Side-chain swaps in a minibinder against a Cellulomonas Fido protein

The target is a Fido domain-containing protein from Cellulomonas, and the sequence used here may be just one domain of it. The site is a largely nonpolar helical surface, bordered by charged residues, short strands and loops.

Target sequence: MPTFLGPEDLVAIARAVLGGRPALRDAGALVAAAGQPAATWDGVALYPSLDDQAAALLVSVVSNHPFVDGNERVGWVGVRLFSALNGHRLAMPEDDAVALVLAVADGSARDVPLVAGSLSRHRRATV

Starting binder, 84 residues: MKKYHKEFLKKFKKTIKEFFKDNPDFADKIIEKAEELVKEYKNDADKLYRGMFILIIVNLPDEDPLLDKLIKLVVELYEDMKSN

Structure prediction before any mutation:
């Protein structure tokens, strides 16, 4: 069973990346984004693989804008944390990571399976 | 604090100081945050694990080989805490 991030993890990430207490734009969006990777429909997981779950996290944080500032960075660090907690490292080159996150933010990478494919190409086991 | 917390901090400090020897103020800030996390979460393996990963990830790029070394130290600490 995967280890999922909670809202507290996203807040901790935001604090670390912003250097202080994050300003929350929408608490409901935060809870929804944290919950999206584990989401089910009719008892079936919407995001069955680790890459699907990581992609759902990224898309939800970036698109739902739970914080006033830093949502792209929080989303990306969140995916890195999720991968690490589940025994993996993304090992994605910085330029590829920036391009992926920008594509999610501008809506051109709205498809979770497409984002998951990008993550999968770089992911490797750590332990 | 248990013996394995102290051993973790010793190894973590050594590794950070070696890597950031040209930027000792930055190294000291990372080390200070690691010490705070261990002190706060010495009895909560899951929260310490998550906090240490956040600290490492925020301060190092994804492809940096230092990540592998630091992740190994954090995993060892987690396993020691779960076994005791």
């Amino acid at each position: 069973m995967p280890t999922f991030l909670g809202p507290e993890d996203l807040v901790a990430i935001a604090r670390a990346v912003l250097g202080g207490r994050p300003a929350l734009r929408d608490a409901g969006a935060l809870v929804a984004a944290a919950g999206q990777p584990a989401a089910t429909w009719d008892g079936v997981a919407l995001y069955p693989s680790l890459d699907d779950q990581a992609a759902a996290l990224l898309v939800s944080v970036v698109s739902n804008h739970p914080f006033v500032d830093g949502n792209e960075r929080v989303g990306w660090v969140g995916v890195r944390l999720f991968s690490a907690l589940n025994g993996h490292r993304l090992a994605m080159p910085e330029d590829d990571a920036v391009a992926l996150v920008l594509a999610v933010a501008d809506g051109s990478a709205r498809d979770v399976p497409l984002v998951a494919g990008s993550l999968s190409r770089h992911r490797r086991a750590t332990v | 604090m248990k013996k394995y917390h102290k051993e973790f901090l010793k190894k973590f400090k050594k590794t950070i100081k070696e890597f950031f020897k040209d930027n000792p103020d930055f190294a000291d800030k990372i080390i200070e945050k690691a010490e705070e996390l261990v002190k706060e979460y010495k009895n909560d393996a899951d929260k310490l694990y998550r906090g240490m990963f956040i600290l490492i990830i925020v301060n190092l790029p994804d492809e940096d080989p230092l990540l592998d070394k630091l992740i190994k130290l954090v995993v060892e600490l987690y396993e020691d805490m779960k076994s005791n």

At the start, the binder's third helix lies against target Ala12, Ile13, Leu81, Ala84 and Leu85, while the following loop and fourth helix meet target Arg80 and Arg89. All structures and binding effects described here are inferred by computation, and none has been measured. Each round makes one or more swaps in the template, meaning the best design so far, and is judged against it.

Round 1. D62Y replaces a binder loop aspartate that forms a salt bridge with target Arg80, touches Leu90 and Ala91, and makes backbone-mediated hydrogen bonds with Arg89 and Met92. The variant scores about level with the template, which is retained. The tyrosine gives up those polar links and rests against target Arg80, Pro93 and Glu94. Either the new packing offsets the loss, or the aspartate's bonds contribute little overall.

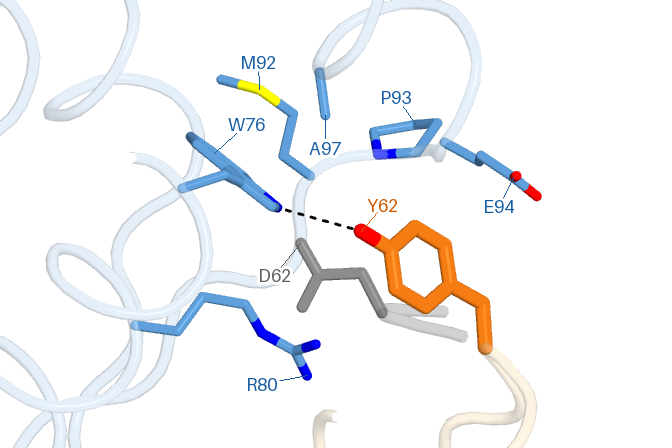
D62Y near target Arg80, Pro93 and Glu94, with the old binder laid onto the new pose, the old side chain gray, the new one orange and target residues blue. In every panel, a dashed line is a polar contact in that particular model; some don't hold up in repeat predictions, and the text doesn't count them.

Round 2. P61W alters the neighboring loop position, where the binder's proline only grazes target Arg80. Computed binding hardly moves, and the swap is set aside. The tryptophan spreads over target Trp76, Arg80, Glu94 and Ala97, while binder Asp62 loses its hydrogen bond to the target's Met92 backbone. Covering more of this partly charged surface apparently brings no net benefit.

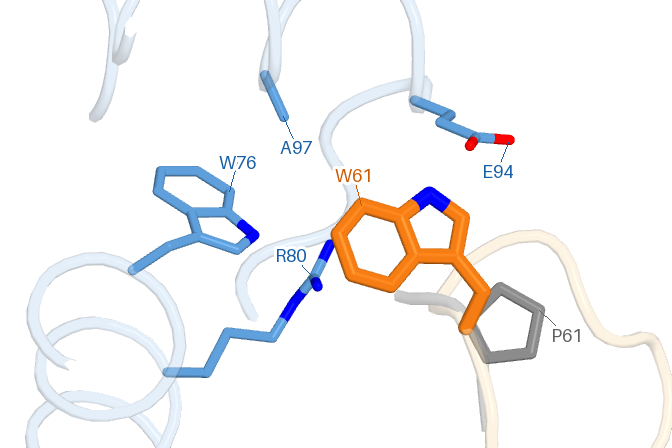
P61W beside target Trp76, Arg80, Glu94 and Ala97.

Round 3. I71Y is in the binder's fourth helix, where the isoleucine just brushes target Arg89. Computed binding goes up sharply, and this variant becomes the template. Tyr71 lies against target Ala84, Arg89 and Thr126. Elsewhere, binder Ile57 reaches target Val77, and binder Glu63 hydrogen-bonds to the backbone of target Glu94. The longer aromatic side chain probably fills space that isoleucine cannot reach and offers the arginine a flat face to lean on.

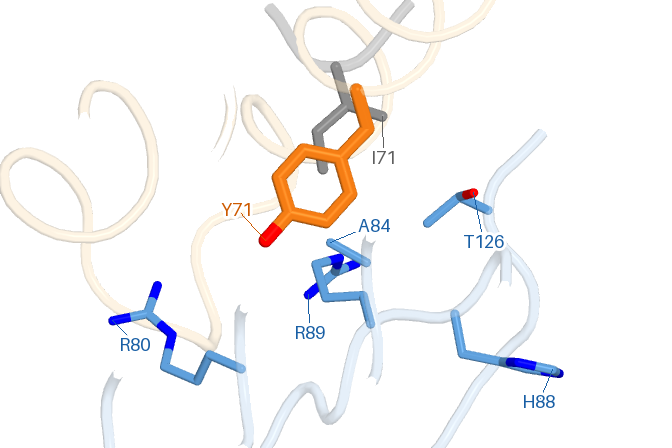
I71Y with target Ala84, Arg89 and Thr126.

Round 4. I54M exchanges a branched side chain for a flexible one in the third helix, where binder Ile54 nestles among target Ala12, Ile13 and Leu81. The result scores far below the template. Methionine keeps Ala12 and Ile13 but misses Leu81. Binder Phe53 also loses Leu81, and binder Ile57 loses target Val77. Both the old and new residues are nonpolar, so shape seems to matter here, perhaps because isoleucine helps seat its neighbors.

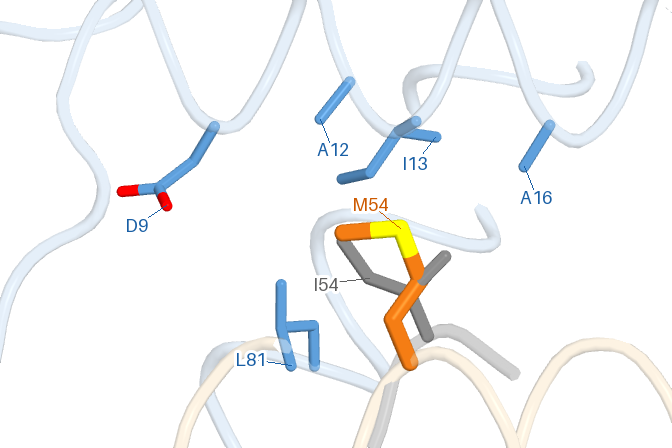
I54M among target Ala12, Ile13 and Leu81.

Round 5. F53L removes a third-helix ring that covers target Leu81, Ala84 and Leu85. By the score the two designs are about equal, so Phe53 stays. Leucine lets go of Ala84 but still spans both target leucines, suggesting that a sizable aliphatic group can do the ring's work.

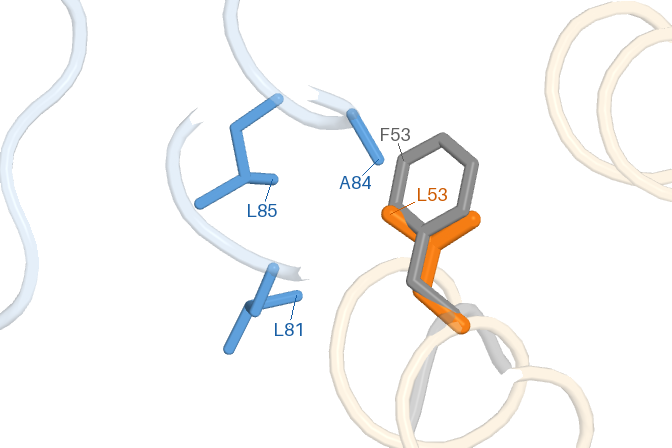
F53L facing target Leu81, Ala84 and Leu85.

Round 6. D62E lengthens the binder's loop acid, which pairs with target Arg80, touches Leu90 and hydrogen-bonds to the backbone of Ala91 and Met92. Computed binding is essentially unchanged, and the template stands. Glutamate keeps the salt bridge but trades the Leu90 to Met92 contacts for packing and a hydrogen bond with target Trp76. Together with D62Y, this suggests that the loop has several comparable ways to meet the target.

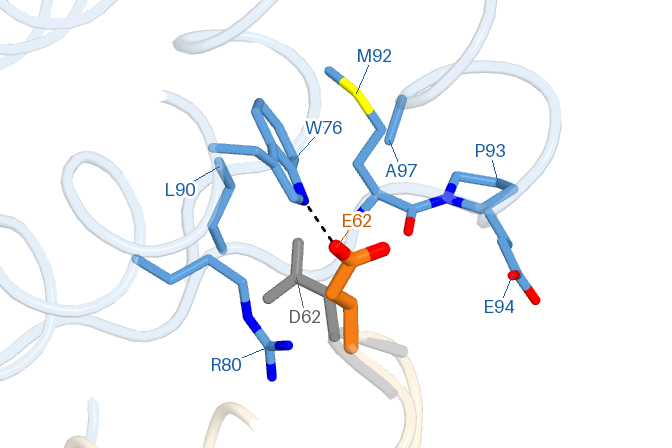
D62E near target Trp76, Arg80, Leu90 and Met92.

Round 7. F53V puts a small branched residue in place of the binder ring lying across target Leu81, Ala84 and Leu85. Computed binding goes down steeply, and the swap is dropped. Of the three, valine reaches only Leu81. Since leucine is tolerated, the likely problem is insufficient reach, possibly compounded by valine's weaker preference for helices.

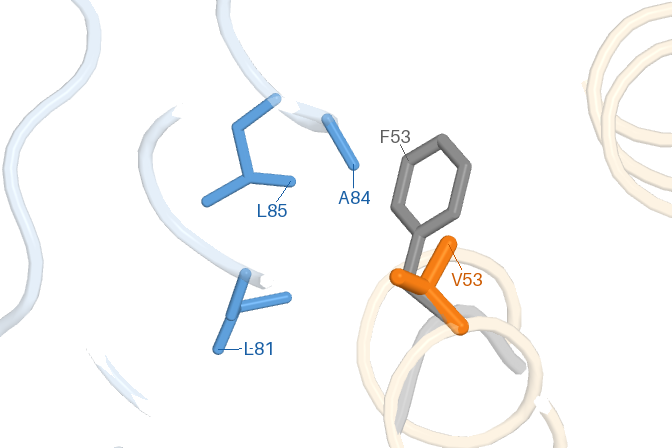
F53V with target Leu81, Ala84 and Leu85.

Round 8. V58F enlarges a third-helix residue that touches target Val77. The variant is inferior by the score, so valine remains. Phenylalanine leaves Val77 and meets target Ala16 instead, while binder Asp62 picks up target Trp76. The ring may be too large for the valine's niche and have to turn away from it.

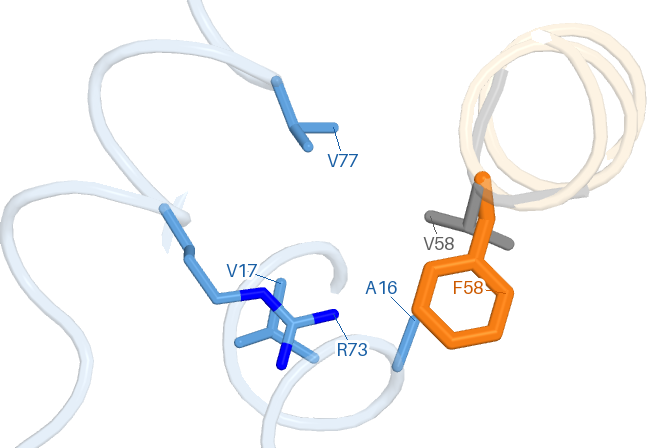
V58F beside target Ala16, Val17, Arg73 and Val77.

Round 9. I57W changes the third-helix isoleucine that contacts target Val77, Arg80 and Leu81 and hydrogen-bonds through its backbone to Arg80. It scores well below the template, a large loss. Tryptophan keeps those packing partners and adds target Ala84, but binder Phe53 loses both target leucines, and the backbones of binder residues 57 and 60 release Arg80. Despite some new contacts elsewhere, the bulky ring plausibly shifts the helix out of its close fit.

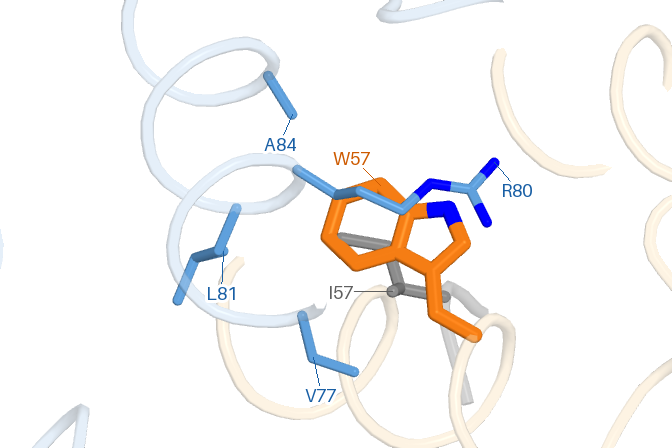
I57W among target Val77, Arg80, Leu81 and Ala84.

Round 10. I54Q introduces an amide where the binder's isoleucine meets target Ala12, Ile13 and Leu81. This design is far inferior by the score and is not kept. Glutamine touches Ala12 and hydrogen-bonds to its backbone but abandons Ile13 and Leu81, and the neighboring binder residues lose the same contacts as with I54M. The hydrogen bond apparently cannot repay the lost nonpolar fit.

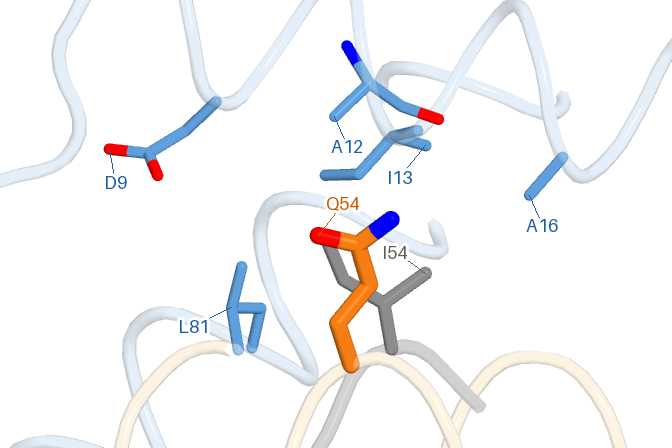
I54Q with target Ala12, Ile13 and Leu81.

Round 11. R50F replaces a third-helix arginine that forms a salt bridge with target Asp9, hydrogen-bonds to the Phe4 backbone and leans on Leu85. Computed binding goes down by a wide margin, leaving the template in place. The ring still touches Asp9 and Leu85 but makes neither polar bond. The cost could come from those missing bonds or from setting a large nonpolar group against a charge, and this round alone cannot say which.

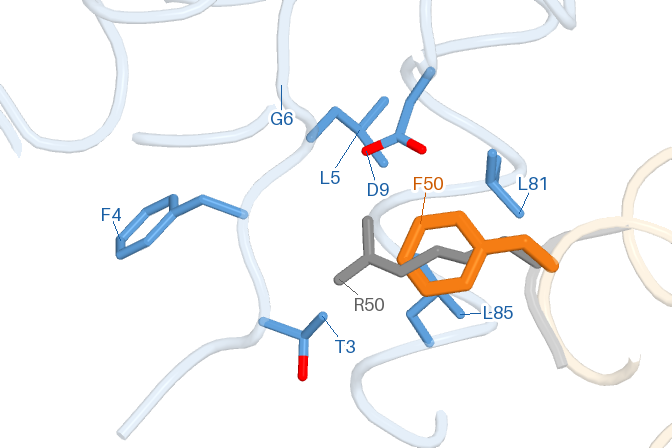
R50F near target Phe4, Asp9 and Leu85.

Round 12. F53Y adds a hydroxyl to the binder ring over target Leu81, Ala84 and Leu85. The outcome is a near tie, and the template keeps phenylalanine. Tyrosine holds the same partners, and its hydroxyl gains no bond to the target. Phenylalanine, leucine and tyrosine all span the two leucines in this setting, whereas valine does not, which supports reach as the requirement.

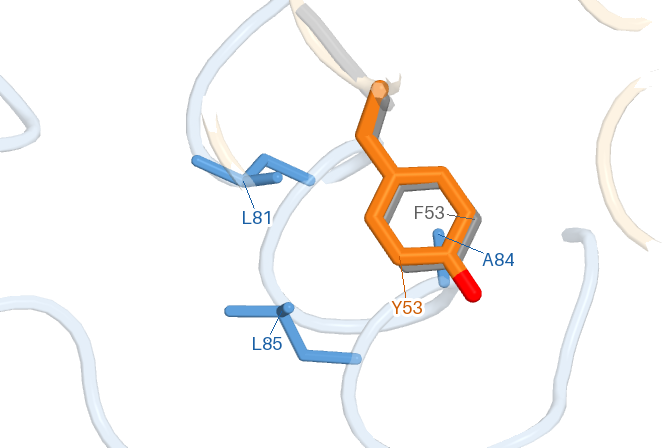
F53Y facing target Leu81, Ala84 and Leu85.

Round 13. R50V returns to the binder arginine that engages target Phe4, Asp9 and Leu85. Computed binding holds roughly steady, and Arg50 is retained. Valine makes only glancing contact with target Asp9, Leu81 and Leu85. Because it too lacks the arginine's polar bonds, their loss cannot by itself explain R50F. Phenylalanine's bulk beside Asp9, perhaps shielding the acid from water, is the likelier cause.

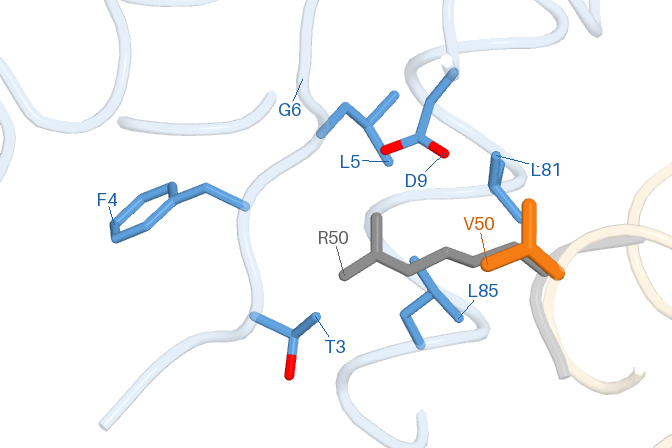
R50V near target Phe4, Asp9, Leu81 and Leu85.

Round 14. F53V+I54Y shrinks one binder residue and enlarges the next, at positions that together cover target Ala12, Ile13, Leu81, Ala84 and Leu85. The pair scores far below the template and is discarded. Val53 now touches Ala84 and Leu85, while Tyr54 touches Ala12 and Leu81 but misses Ile13. The larger neighbor does not rescue valine, but since F53V is already very costly alone, the tyrosine's own effect is unknown.

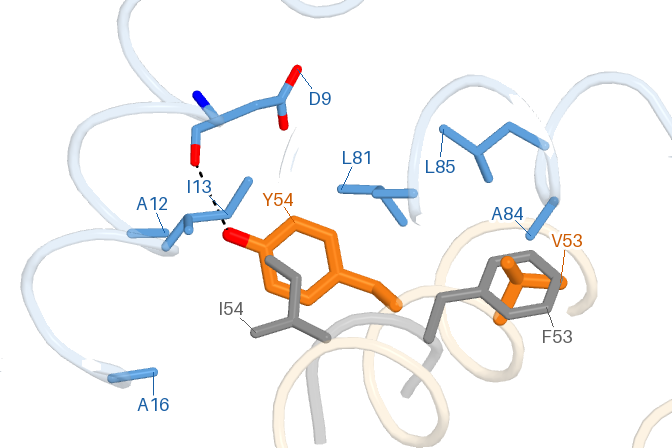
F53V+I54Y with target Ala12, Ile13, Leu81, Ala84 and Leu85.

Round 15. L67M changes a fourth-helix leucine that rests against target Arg89. The variant is superior by the score and takes over as template. Methionine has the same partner, so its own contacts do not explain the gain. Binder Asp62 exchanges its backbone hydrogen bond to Arg89 for a salt bridge, and binder Val58 reaches target Val17. Meanwhile binder Phe53 loses target Leu85, and binder Leu60 loses its bond to target Arg80. The flexible side chain may let the interface settle differently.

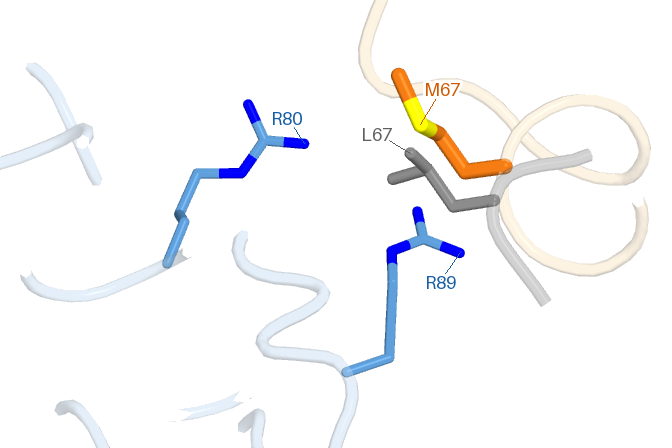
L67M beside target Arg80 and Arg89.

Round 16. Y49R+P65E replaces a third-helix tyrosine touching target Leu85 and a fourth-helix proline with no lasting target contact. Computed binding goes up, and both swaps enter the template. Arg49 still touches Leu85, and Glu65 has no steady partner. Binder Arg50 gains packing against target Asp9, and binder Phe53 recovers Leu85. Glutamate might alter the start of its helix or complement the target's arginines from a distance, but neither swap is tested alone, so neither can take the credit.

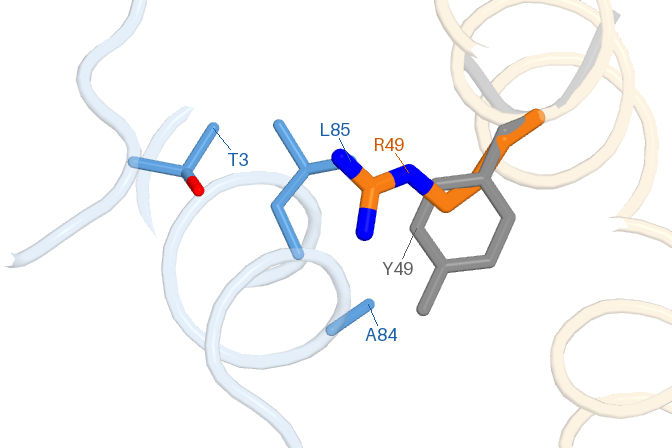
Y49R near target Thr3, Ala84 and Leu85.

Round 17. I57W is tried on the updated template, where binder Ile57 sits against target Val77, Arg80 and Leu81. Once again it scores far below the template. Tryptophan gains Ala84 but loses Val77, while binder Phe53 parts from target Leu85 and binder Asp62 stops packing against Arg80. A large penalty in two backgrounds suggests that the ring is too bulky for this position.

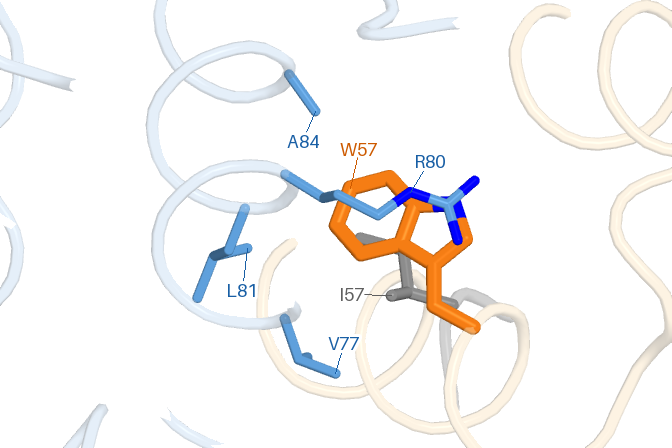
I57W in the updated template, with target Val77, Arg80, Leu81 and Ala84.

The best design overall comes from round 16 and carries Y49R+P65E+L67M+I71Y. It scores far above the start, and its interface is predicted with confidence.

Final sequence: MKKYHKEFLKKFKKTIKEFFKDNPDFADKIIEKAEELVKEYKNDADKLRRGMFILIIVNLPDEDELMDKLYKLVVELYEDMKSN

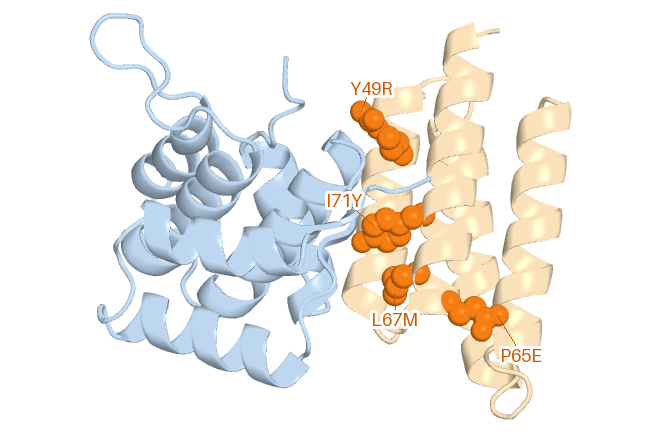
The whole final complex, with the target pale blue, the binder pale orange and the side chains that differ from the start as orange spheres.

The predictions favor a closely fitted nonpolar face on the binder's third helix. Ile54 meets target Ile13 and Leu81, Ile57 meets target Val77, Arg80 and Leu81, and compact Val58 meets target Ala16, Val17 and Val77. Binder position 53 needs enough reach for target Leu81 and Leu85, which phenylalanine, leucine or tyrosine can supply. The substitutions to avoid are valine at 53, methionine or glutamine at 54, tryptophan at 57, and phenylalanine at 58 or 50, although 50 accepts either arginine or valine.

On the fourth helix, the predictions favor tyrosine at 71 against target Ala84 and Arg89, the largest gain from a single swap, and methionine at 67 beside Arg89. Arg49 and Glu65 are favored as a pair. Binder Asp64 and Asp68 form salt bridges with target Arg89 and Arg124 in the final model, though no swap tests their worth. Loop positions 61 and 62 tolerate the swaps tried without benefiting, so added contacts are no guarantee of better predicted binding.